User: The target is a pyridoxamine 5'-phosphate oxidase family protein from Methanomassiliicoccus sp.

Target sequence: MSDEVKQFVRQHRPALLATVSPDGVPNIAPKGSLTVLDDERLVYADLVGGRTSSNLASRPQVAVVVIDQYGRGYQIKGRGQRDETGAAYERLCDISSSLKIPLPPPQTVMVIAVDEVSRFDPPKTQRAE

Starting minibinder: MNMSPPQRMVYGQILEILDEGGLDDAGKAEVRAILDRVEEAKTEEERDALLQEAVEVYRKSLQ

Predicted starting complex, target first:
């Protein structure tokens, strides 16, 4: 991921995360903690579990959308997996601790290996401004 | 309204809670009312306190 894409992901929350059930049913959920882990990976805290967590347990394919109020942003496709080793977990906890908000600890942290990035842009005449 | 990046993270997590966090109708209504106040808040400190209130509704629901 380019520096532009990484900056955009860090600045635009919540991200929208798409997953697919074993039966092929899509689910889209907001992920407030989704951010950049490194040049090729994203990370988010799996706070509530739910359909997103269940779908990722059976199918790793995901799509992420980050988008601003003007319709600019990115679709990021990849493969998600659980990370229980703690390093990515500690990074997300550090961000949360600056607010002193006592969230229940997530059961897991999810890491997304990025495969593809697509850009959403308004028409060129609007962007020239 | 200007939320800081950490505040936007927590705000998004509260949306996750409203979606699949298991709150009953009364809890959802309480959290939604708190989020309306977040959008009207004028200071970072006021937003932090309101976000903490919403998180506390969720935390109590787990007991």
């Amino acid at each position: 991921m380019s520096d532009e894409v990484k900056q955009f992901v860090r600045q635009h929350r919540p991200a929208l995360l798409a997953t697919v059930s074993p039966d092929g049913v899509p689910n889209i959920a907001p992920k407030g903690s989704l951010t950049v882990l490194d040049d090729e990976r994203l990370v988010y805290a799996d706070l509530v579990g739910g359909r997103t967590s269940s779908n990722l347990a059976s199918r790793p394919q995901v799509a992420v959308v980050v988008i601003d109020q003007y319709g600019r942003g990115y679709q990021i496709k990849g493969r998600g997996q659980r990370d229980e080793t703690g390093a990515a977990y500690e990074r997300l906890c550090d961000i949360s601790s600056s607010l002193k908000i006592p969230l229940p600890p997530p059961q897991t942290v999810m890491v997304i290996a990025v495969d593809e990035v697509s850009r959403f842009d308004p028409p060129k005449t609007q962007r020239a401004e | 309204m200007n939320m800081s990046p950490p505040q936007r993270m927590v705000y998004g997590q509260i949306l996750e809670i409203l979606d699949e966090g298991g709150l009953d109708d009364a809890g959802k209504a309480e959290v939604r009312a708190i989020l309306d106040r977040v959008e009207e808040a004028k200071t970072e400190e006021e937003r932090d306190a309101l976000l903490q209130e919403a998180v506390e509704v969720y935390r109590k629901s787990l007991q």

Every structure and binding outcome here is a computed prediction, not a measurement.

Is editing the binder's methionine 9 to phenylalanine and glutamine 52 to asparagine a predicted gain or loss for binding?

Expert: Met9 rests against target Arg13, Ser33 and Ile95, and binder Gln52 against target Ile101. The prediction is a wash, so the starting design remains the parent, the base for further edits. Both replacements keep those contacts, and the ring also reaches target Leu99, apparently to little effect.

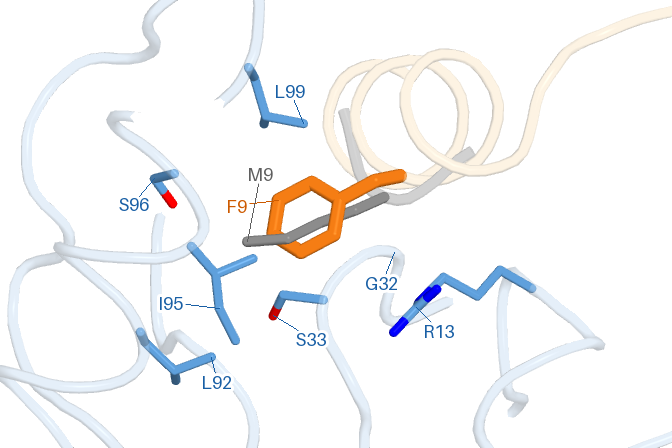
Methionine 9 to phenylalanine, with the old side chain gray, the new one orange, and target residues including Arg13, Ile95 and Leu99 blue. Here and below, any dashes link polar atoms that lie close in one sampled model; the text goes by what most predictions agree on, which may be fewer bonds.

User: Would predicted binding be better or worse after glutamine 13 to leucine and aspartate 48 to threonine?

Expert: Gln13 touches target Gly32, Leu47 and Leu103, while binder Asp48 has no stable partner. Binding is predicted to be better, and this mutant becomes the parent. Leu13 keeps both target leucines, and Thr48 meets target Ile101. Less polar side chains probably suit these greasy surfaces, though neither edit can be credited alone.

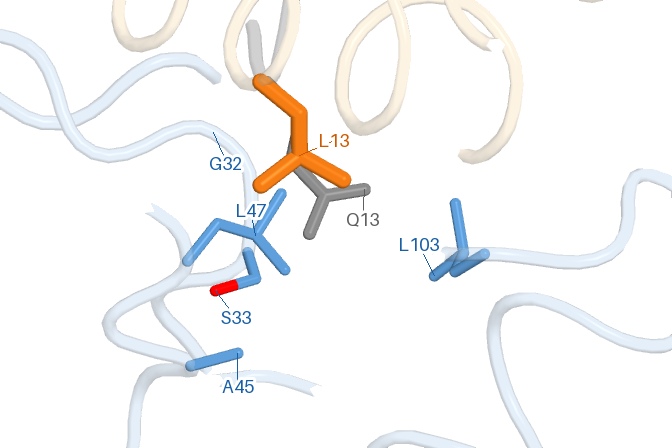
Glutamine 13 to leucine, beside target Gly32, Leu47 and Leu103.

User: How does a mutant with methionine 9 to arginine, glycine 12 to serine, glutamate 16 to aspartate and valine 38 to leucine compare with the parent?

Expert: Met9 lies against target Arg13, Gly32, Ser33, Ile95 and Ser96, and binder Gly12 grazes target Pro14 and Gly32. Glu16 forms a salt bridge with target Lys31 and a hydrogen bond to the Gly32 backbone. Val38 is outside the interface. The mutant is predicted to fall far short, with no reliable bound arrangement. Charge in a partly greasy site, crowding or a shortened acid could each be responsible.

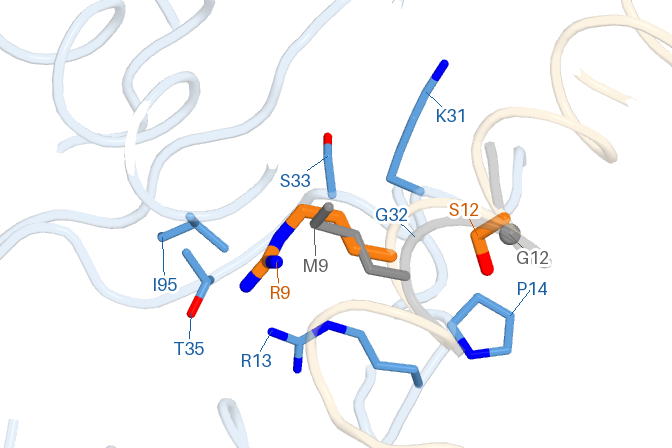
Methionine 9 to arginine and glycine 12 to serine, near target Arg13, Pro14, Gly32 and Ile95.

User: Say whether arginine 47 to tyrosine hurts or helps modelled binding.

Expert: Arg47, on the binder's third helix, makes no lasting target contact. The edit helps in the model and is carried forward. Tyr47 has no firm contact here either. Elsewhere, binder Pro6 and Met9 gain target Ile101 and binder Leu15 gains target Pro30, while some other packing is lost. The effect may be indirect; the contacts do not explain it.

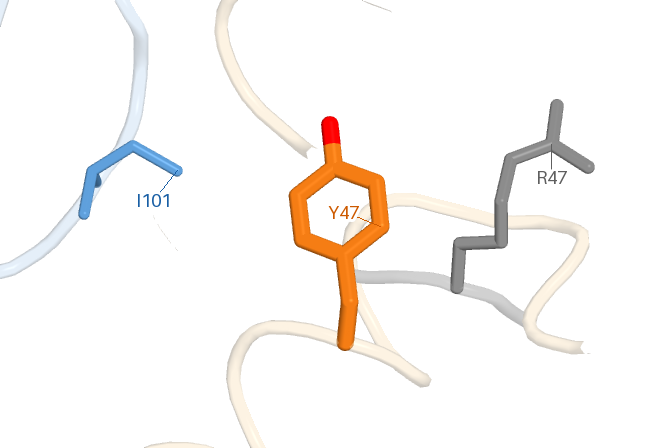
Arginine 47 to tyrosine, shown with target Ile101.

User: Is glutamate 44 to leucine expected to strengthen binding?

Expert: Glu44, also on the third helix, leans on target Lys100. No, the edit is predicted to be neutral, and the parent stays. Leucine touches the same lysine, which suggests this contact does not need a negative charge.

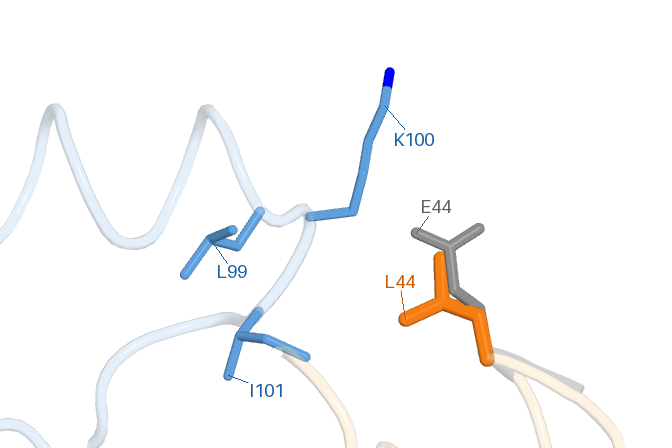
Glutamate 44 to leucine, beside target Leu99, Lys100 and Ile101.

User: Is glutamate 20 to aspartate with glutamate 44 to proline a gain or a loss?

Expert: Glu20, on the first helix, pairs with target Lys31 and hydrogen bonds to target Arg51 and Thr52. Glu44 touches target Lys100. The mutant is a predicted loss. Asp20 keeps the bond to the Arg51 backbone but loses Lys31 and Thr52, and binder Pro44 only skims Lys100. The shorter acid may fit less well, although proline could also disturb its helix.

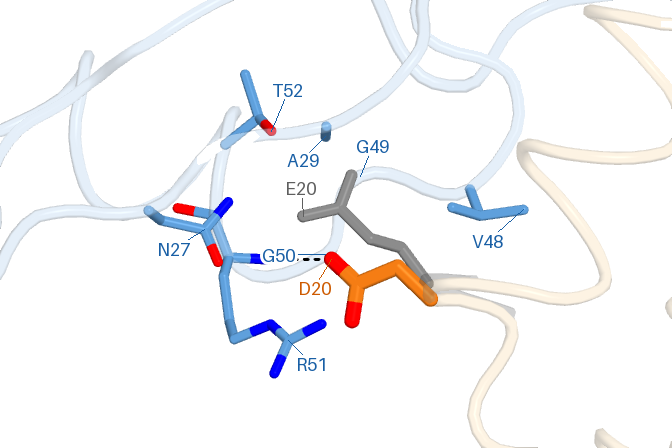
Glutamate 20 to aspartate, near target Gly50, Arg51 and Thr52.

User: Would the binder fare better or worse after arginine 8 to glutamine, methionine 9 to tyrosine, valine 10 to alanine and glutamate 44 to leucine?

Expert: Arg8 touches target Arg13. Met9 meets target Arg13, Ser33 and Ile101. Val10 also touches that isoleucine, and Glu44 meets target Lys100. Predicted binding is better, and all four edits enter the parent.

Gln8 hydrogen bonds to the target's Arg13 backbone. Tyr9 keeps methionine's partners and adds target Ser96 and Leu99. Ala10 drops out of contact, while Leu44 stays on the lysine. Broader coverage by the ring and less positive charge beside a target arginine may both help, but their shares cannot be separated.

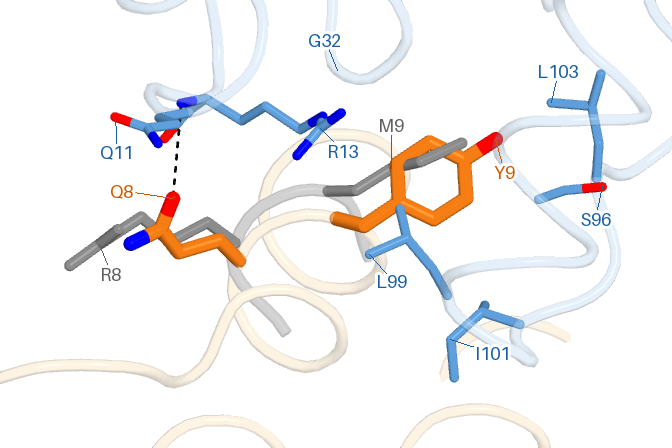
Methionine 9 to tyrosine and arginine 8 to glutamine, with target Arg13, Ser96, Leu99 and Ile101.

User: How does the mutant with glutamine 8 to glutamate and tyrosine 9, leucine 13 and leucine 44 each to phenylalanine compare with the parent?

Expert: Gln8, Tyr9 and Leu44 hold the contacts just described, and Leu13 nestles among target Gly32, Ser33, Leu47 and Leu103. Computed affinity falls far below the parent's, and the model cannot place the binder with confidence. Phenylalanine at position 9 is tolerated in an earlier mutant, so crowding at 13 is a plausible suspect, though unproven.

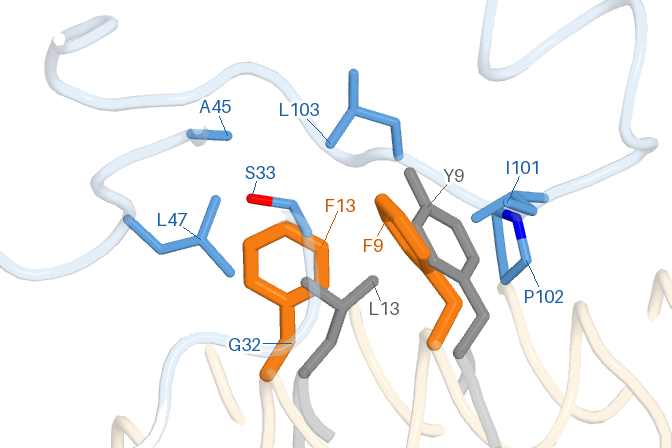
Tyrosine 9 and leucine 13 to phenylalanine, among target Ser33, Leu47, Ile101 and Leu103.

User: Say whether valine 55 to glutamine hurts or helps.

Expert: Val55, on the third helix, rests on target Pro104. Neither, by prediction, so valine stays. Glutamine reaches the same proline, suggesting that this spot tolerates a polar side chain.

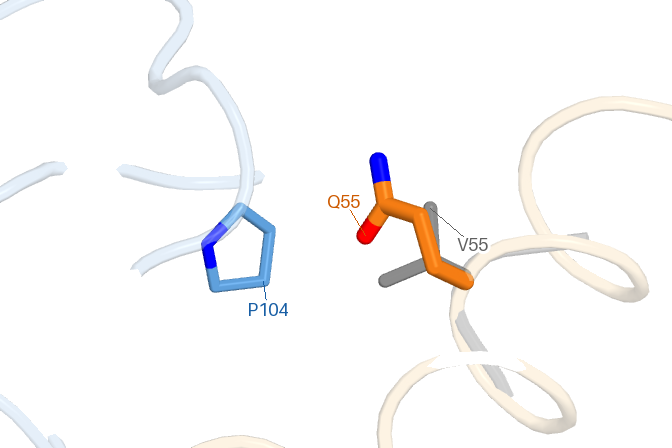
Valine 55 to glutamine, next to target Pro104.

User: Are asparagine 2 to histidine, glycine 21 to valine, threonine 48 to tryptophan and tyrosine 58 to valine expected to strengthen binding?

Expert: The binder's loop residues Asn2 and Gly21 brush target Gln69 and Val48, respectively. Thr48 touches target Pro102. Tyr58 lies against target Val48 and hydrogen bonds to target Gln107. No, predicted binding is much weaker.

His2 bonds to target Gln69, Val21 meets target Val48, and Trp48 keeps the proline, but Val58 loses both of tyrosine's partners. That loss may outweigh the additions, or the bulkier residues may strain the binder.

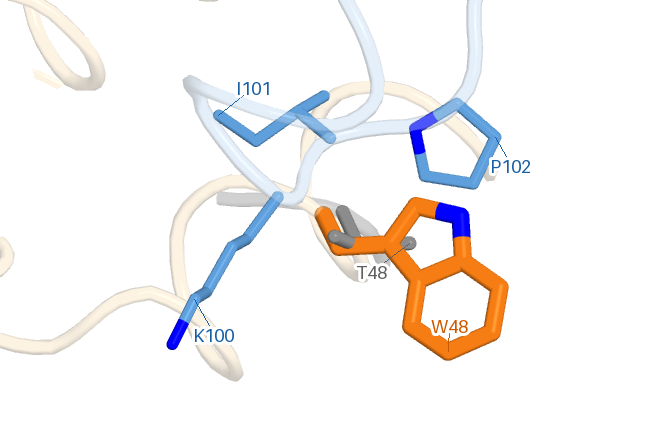
Threonine 48 to tryptophan, beside target Lys100, Ile101 and Pro102.

User: Is the mutant with methionine 1 to alanine, tyrosine 9 to phenylalanine, leucine 13 to methionine and glutamate 16 to lysine a gain or a loss?

Expert: Met1 has no regular partner, while Tyr9 and Leu13 cover the greasy patch beside target Ser33. Glu16 pairs with target Lys31 and bonds to the backbone of target Gly32 and Leu47. This is a large predicted loss, with no dependable complex. Lys16 would face another positive charge and could not accept those hydrogen bonds, making it the likeliest cause.

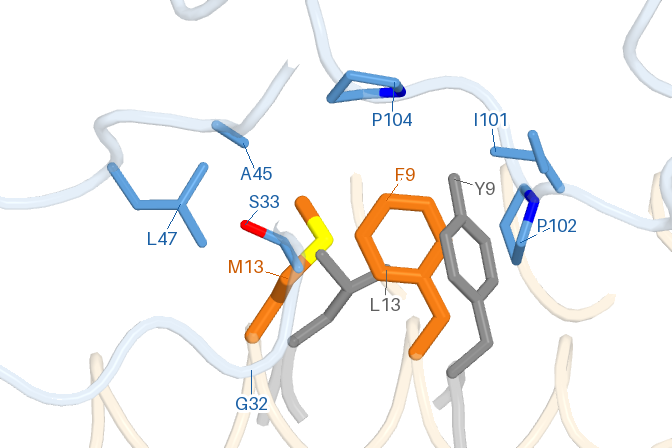
Tyrosine 9 to phenylalanine and leucine 13 to methionine, near target Ser33, Leu47 and Ile101.

User: Would the binder do better or worse after methionine 1 to serine, glutamine 8 to aspartate, leucine 13 to serine and glutamate 16 to lysine?

Expert: Met1 is free of the target, Gln8 bonds to target Arg13, Leu13 meets target Leu47 and Leu103, and binder Glu16 pairs with target Lys31. The prediction is far worse, and the binder's placement is uncertain. Charge reversal at 16 is again suspect, and a small, polar serine at 13 would probably leave the target leucines uncovered.

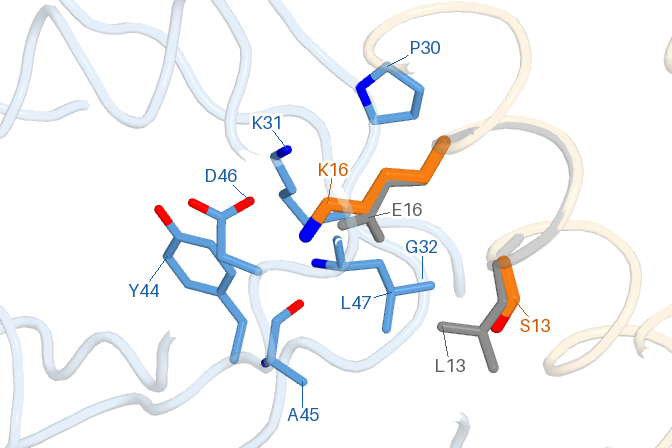
Glutamate 16 to lysine and leucine 13 to serine, laid onto the parent's pose beside target Lys31, Gly32 and Leu47.

User: How does the mutant with proline 6 to tyrosine, glutamine 8 to glutamate, glycine 12 to threonine and glutamate 20 to leucine compare with the parent?

Expert: Pro6 touches target Ile101, Gln8 bonds to target Arg13, and Gly12 just reaches target Pro14 and Gly32. Glu20 makes polar links to target Asn27, Lys31, Arg51 and Thr52. The mutant trails far behind in predicted affinity, with no convincing bound structure. Leucine cannot make the acid's links, and threonine may be cramped at 12, but neither cause is isolated.

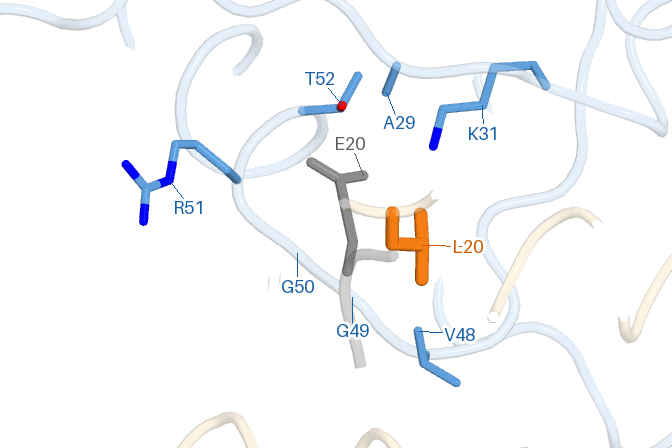
Glutamate 20 to leucine, with target Lys31, Gly50, Arg51 and Thr52.

User: Say whether asparagine 2 to leucine, glutamine 8 to alanine, leucine 15 to tryptophan and glutamate 20 to methionine hurt or help.

Expert: Asn2 grazes target Gln69, Leu15 rests on target Pro30, and binder Gln8 and Glu20 make the bonds just described. The edits are predicted to hurt badly, leaving no trustworthy contacts to inspect. Losing Glu20's polar network is again a plausible reason, perhaps compounded by tryptophan's bulk.

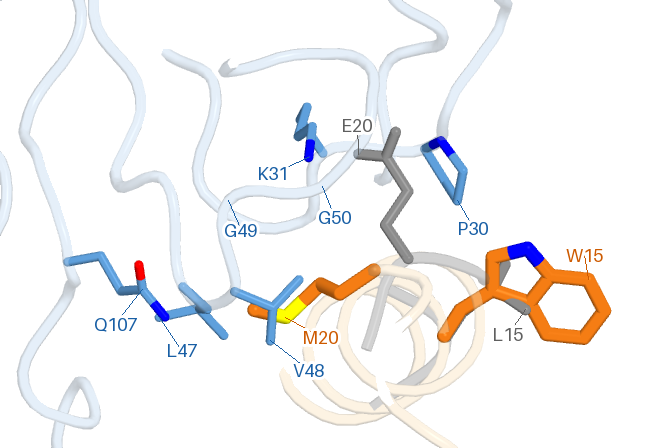
Glutamate 20 to methionine and leucine 15 to tryptophan, laid onto the parent's pose near target Pro30, Lys31 and Gly50.

User: Are glycine 12 to leucine and isoleucine 17 to tryptophan expected to strengthen binding?

Expert: Both sit on the first helix and make only glancing contact, Gly12 with target Pro14 and Gly32, and Ile17 with target Leu47 and Val48. No, modelled binding weakens greatly, and no clear docking emerges. Light contact need not mean spare room: larger side chains may push the helix off the target.

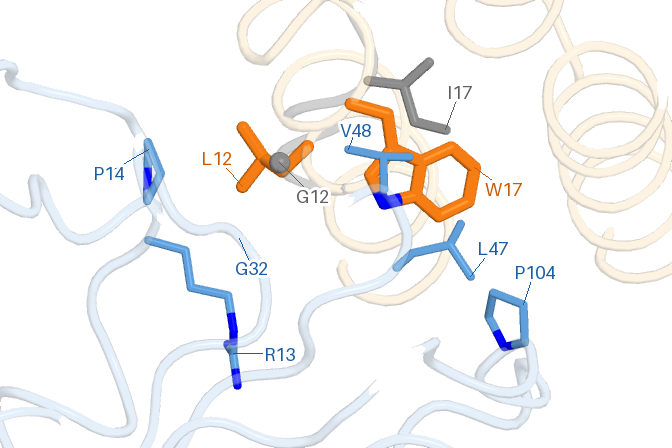
Isoleucine 17 to tryptophan and glycine 12 to leucine, with target Pro14, Gly32, Leu47 and Val48.

User: Is the mutant with proline 5 to glutamine, glutamate 20 to aspartate, leucine 44 to phenylalanine and tyrosine 58 to valine a gain or a loss?

Expert: Pro5 skims target Leu99, Glu20 holds its polar network, Leu44 touches target Lys100, and Tyr58 engages target Val48 and Gln107. The prediction is a loss.

Gln5 gains bonds to target Gln11 and Arg13, and binder Phe44 spreads over target Leu99 to Ile101. Asp20 keeps the salt bridge this time, but loses target Asn27 and the Thr52 backbone and sits near the negative target Asp46. Val58 loses contact. The shorter acid and missing tyrosine probably cost more than the new contacts return.

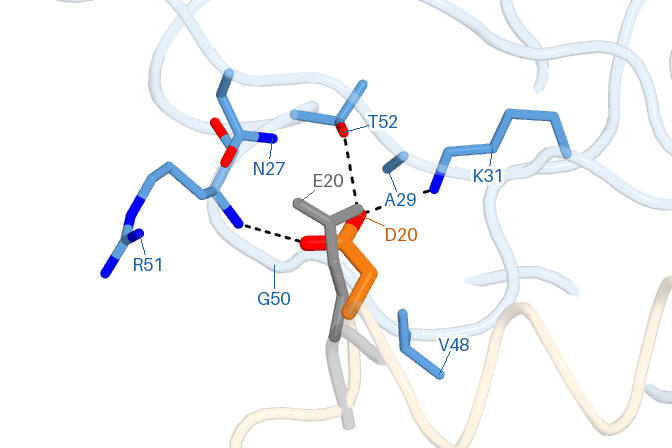
Glutamate 20 to aspartate, among target Asn27, Lys31, Arg51 and Thr52.

User: Would the binder fare better or worse after tyrosine 9 to alanine, leucine 15 to tyrosine, glutamate 16 to histidine and glutamate 20 to valine?

Expert: Tyr9 spans target Arg13, Ser33, Ser96, Leu99 and Ile101. Leu15 touches target Pro30, and both glutamates pair with target Lys31. Predicted binding is far worse, with no settled position on the target. Removing both acids and the broad ring at 9 likely strips away the main anchors.

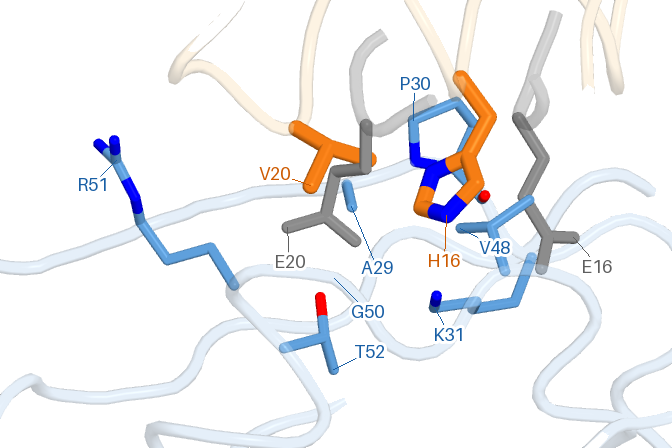
Glutamate 16 to histidine and glutamate 20 to valine, near target Pro30, Lys31, Arg51 and Thr52.

User: Which design is best overall, and what does this target want from a binder?

Expert: The best is the current parent: MNMSPPQQYAYGLILEILDEGGLDDAGKAEVRAILDRVEEAKTLEEYTALLQEAVEVYRKSLQ

It carries arginine 8 to glutamine, methionine 9 to tyrosine, valine 10 to alanine, glutamine 13 to leucine, glutamate 44 to leucine, arginine 47 to tyrosine and aspartate 48 to threonine. Its predicted binding is far better than the starting design's, and its interface is modelled with confidence.

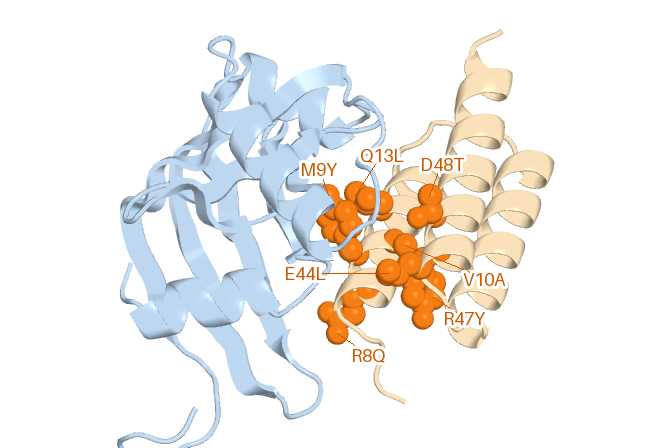
The final complex, with the target pale blue, the binder pale orange, and side chains that differ from the start as orange spheres.

The predictions favor a first helix with glutamates at 16 and 20, long enough to reach target Lys31 and the nearby backbone. They also favor leucine at 13 against target Leu47 and Leu103, tyrosine at 9 over target Leu99 and Ile101, and a neutral hydrogen-bonding residue at 8 beside target Arg13.

The third helix appears to add support, with Tyr47 on target Ile101 in the final model, Thr48 on target Pro102, and Tyr58 on target Val48 and Gln107. Binder positions 44 and 55 each accept a polar or a greasy residue.

The predictions disfavor shortening or removing either key acid, enlarging Gly12, putting large rings at 13, 15 or 17, and shrinking Tyr58. These cautions all come from combined edits, so the blame on any single position is an inference.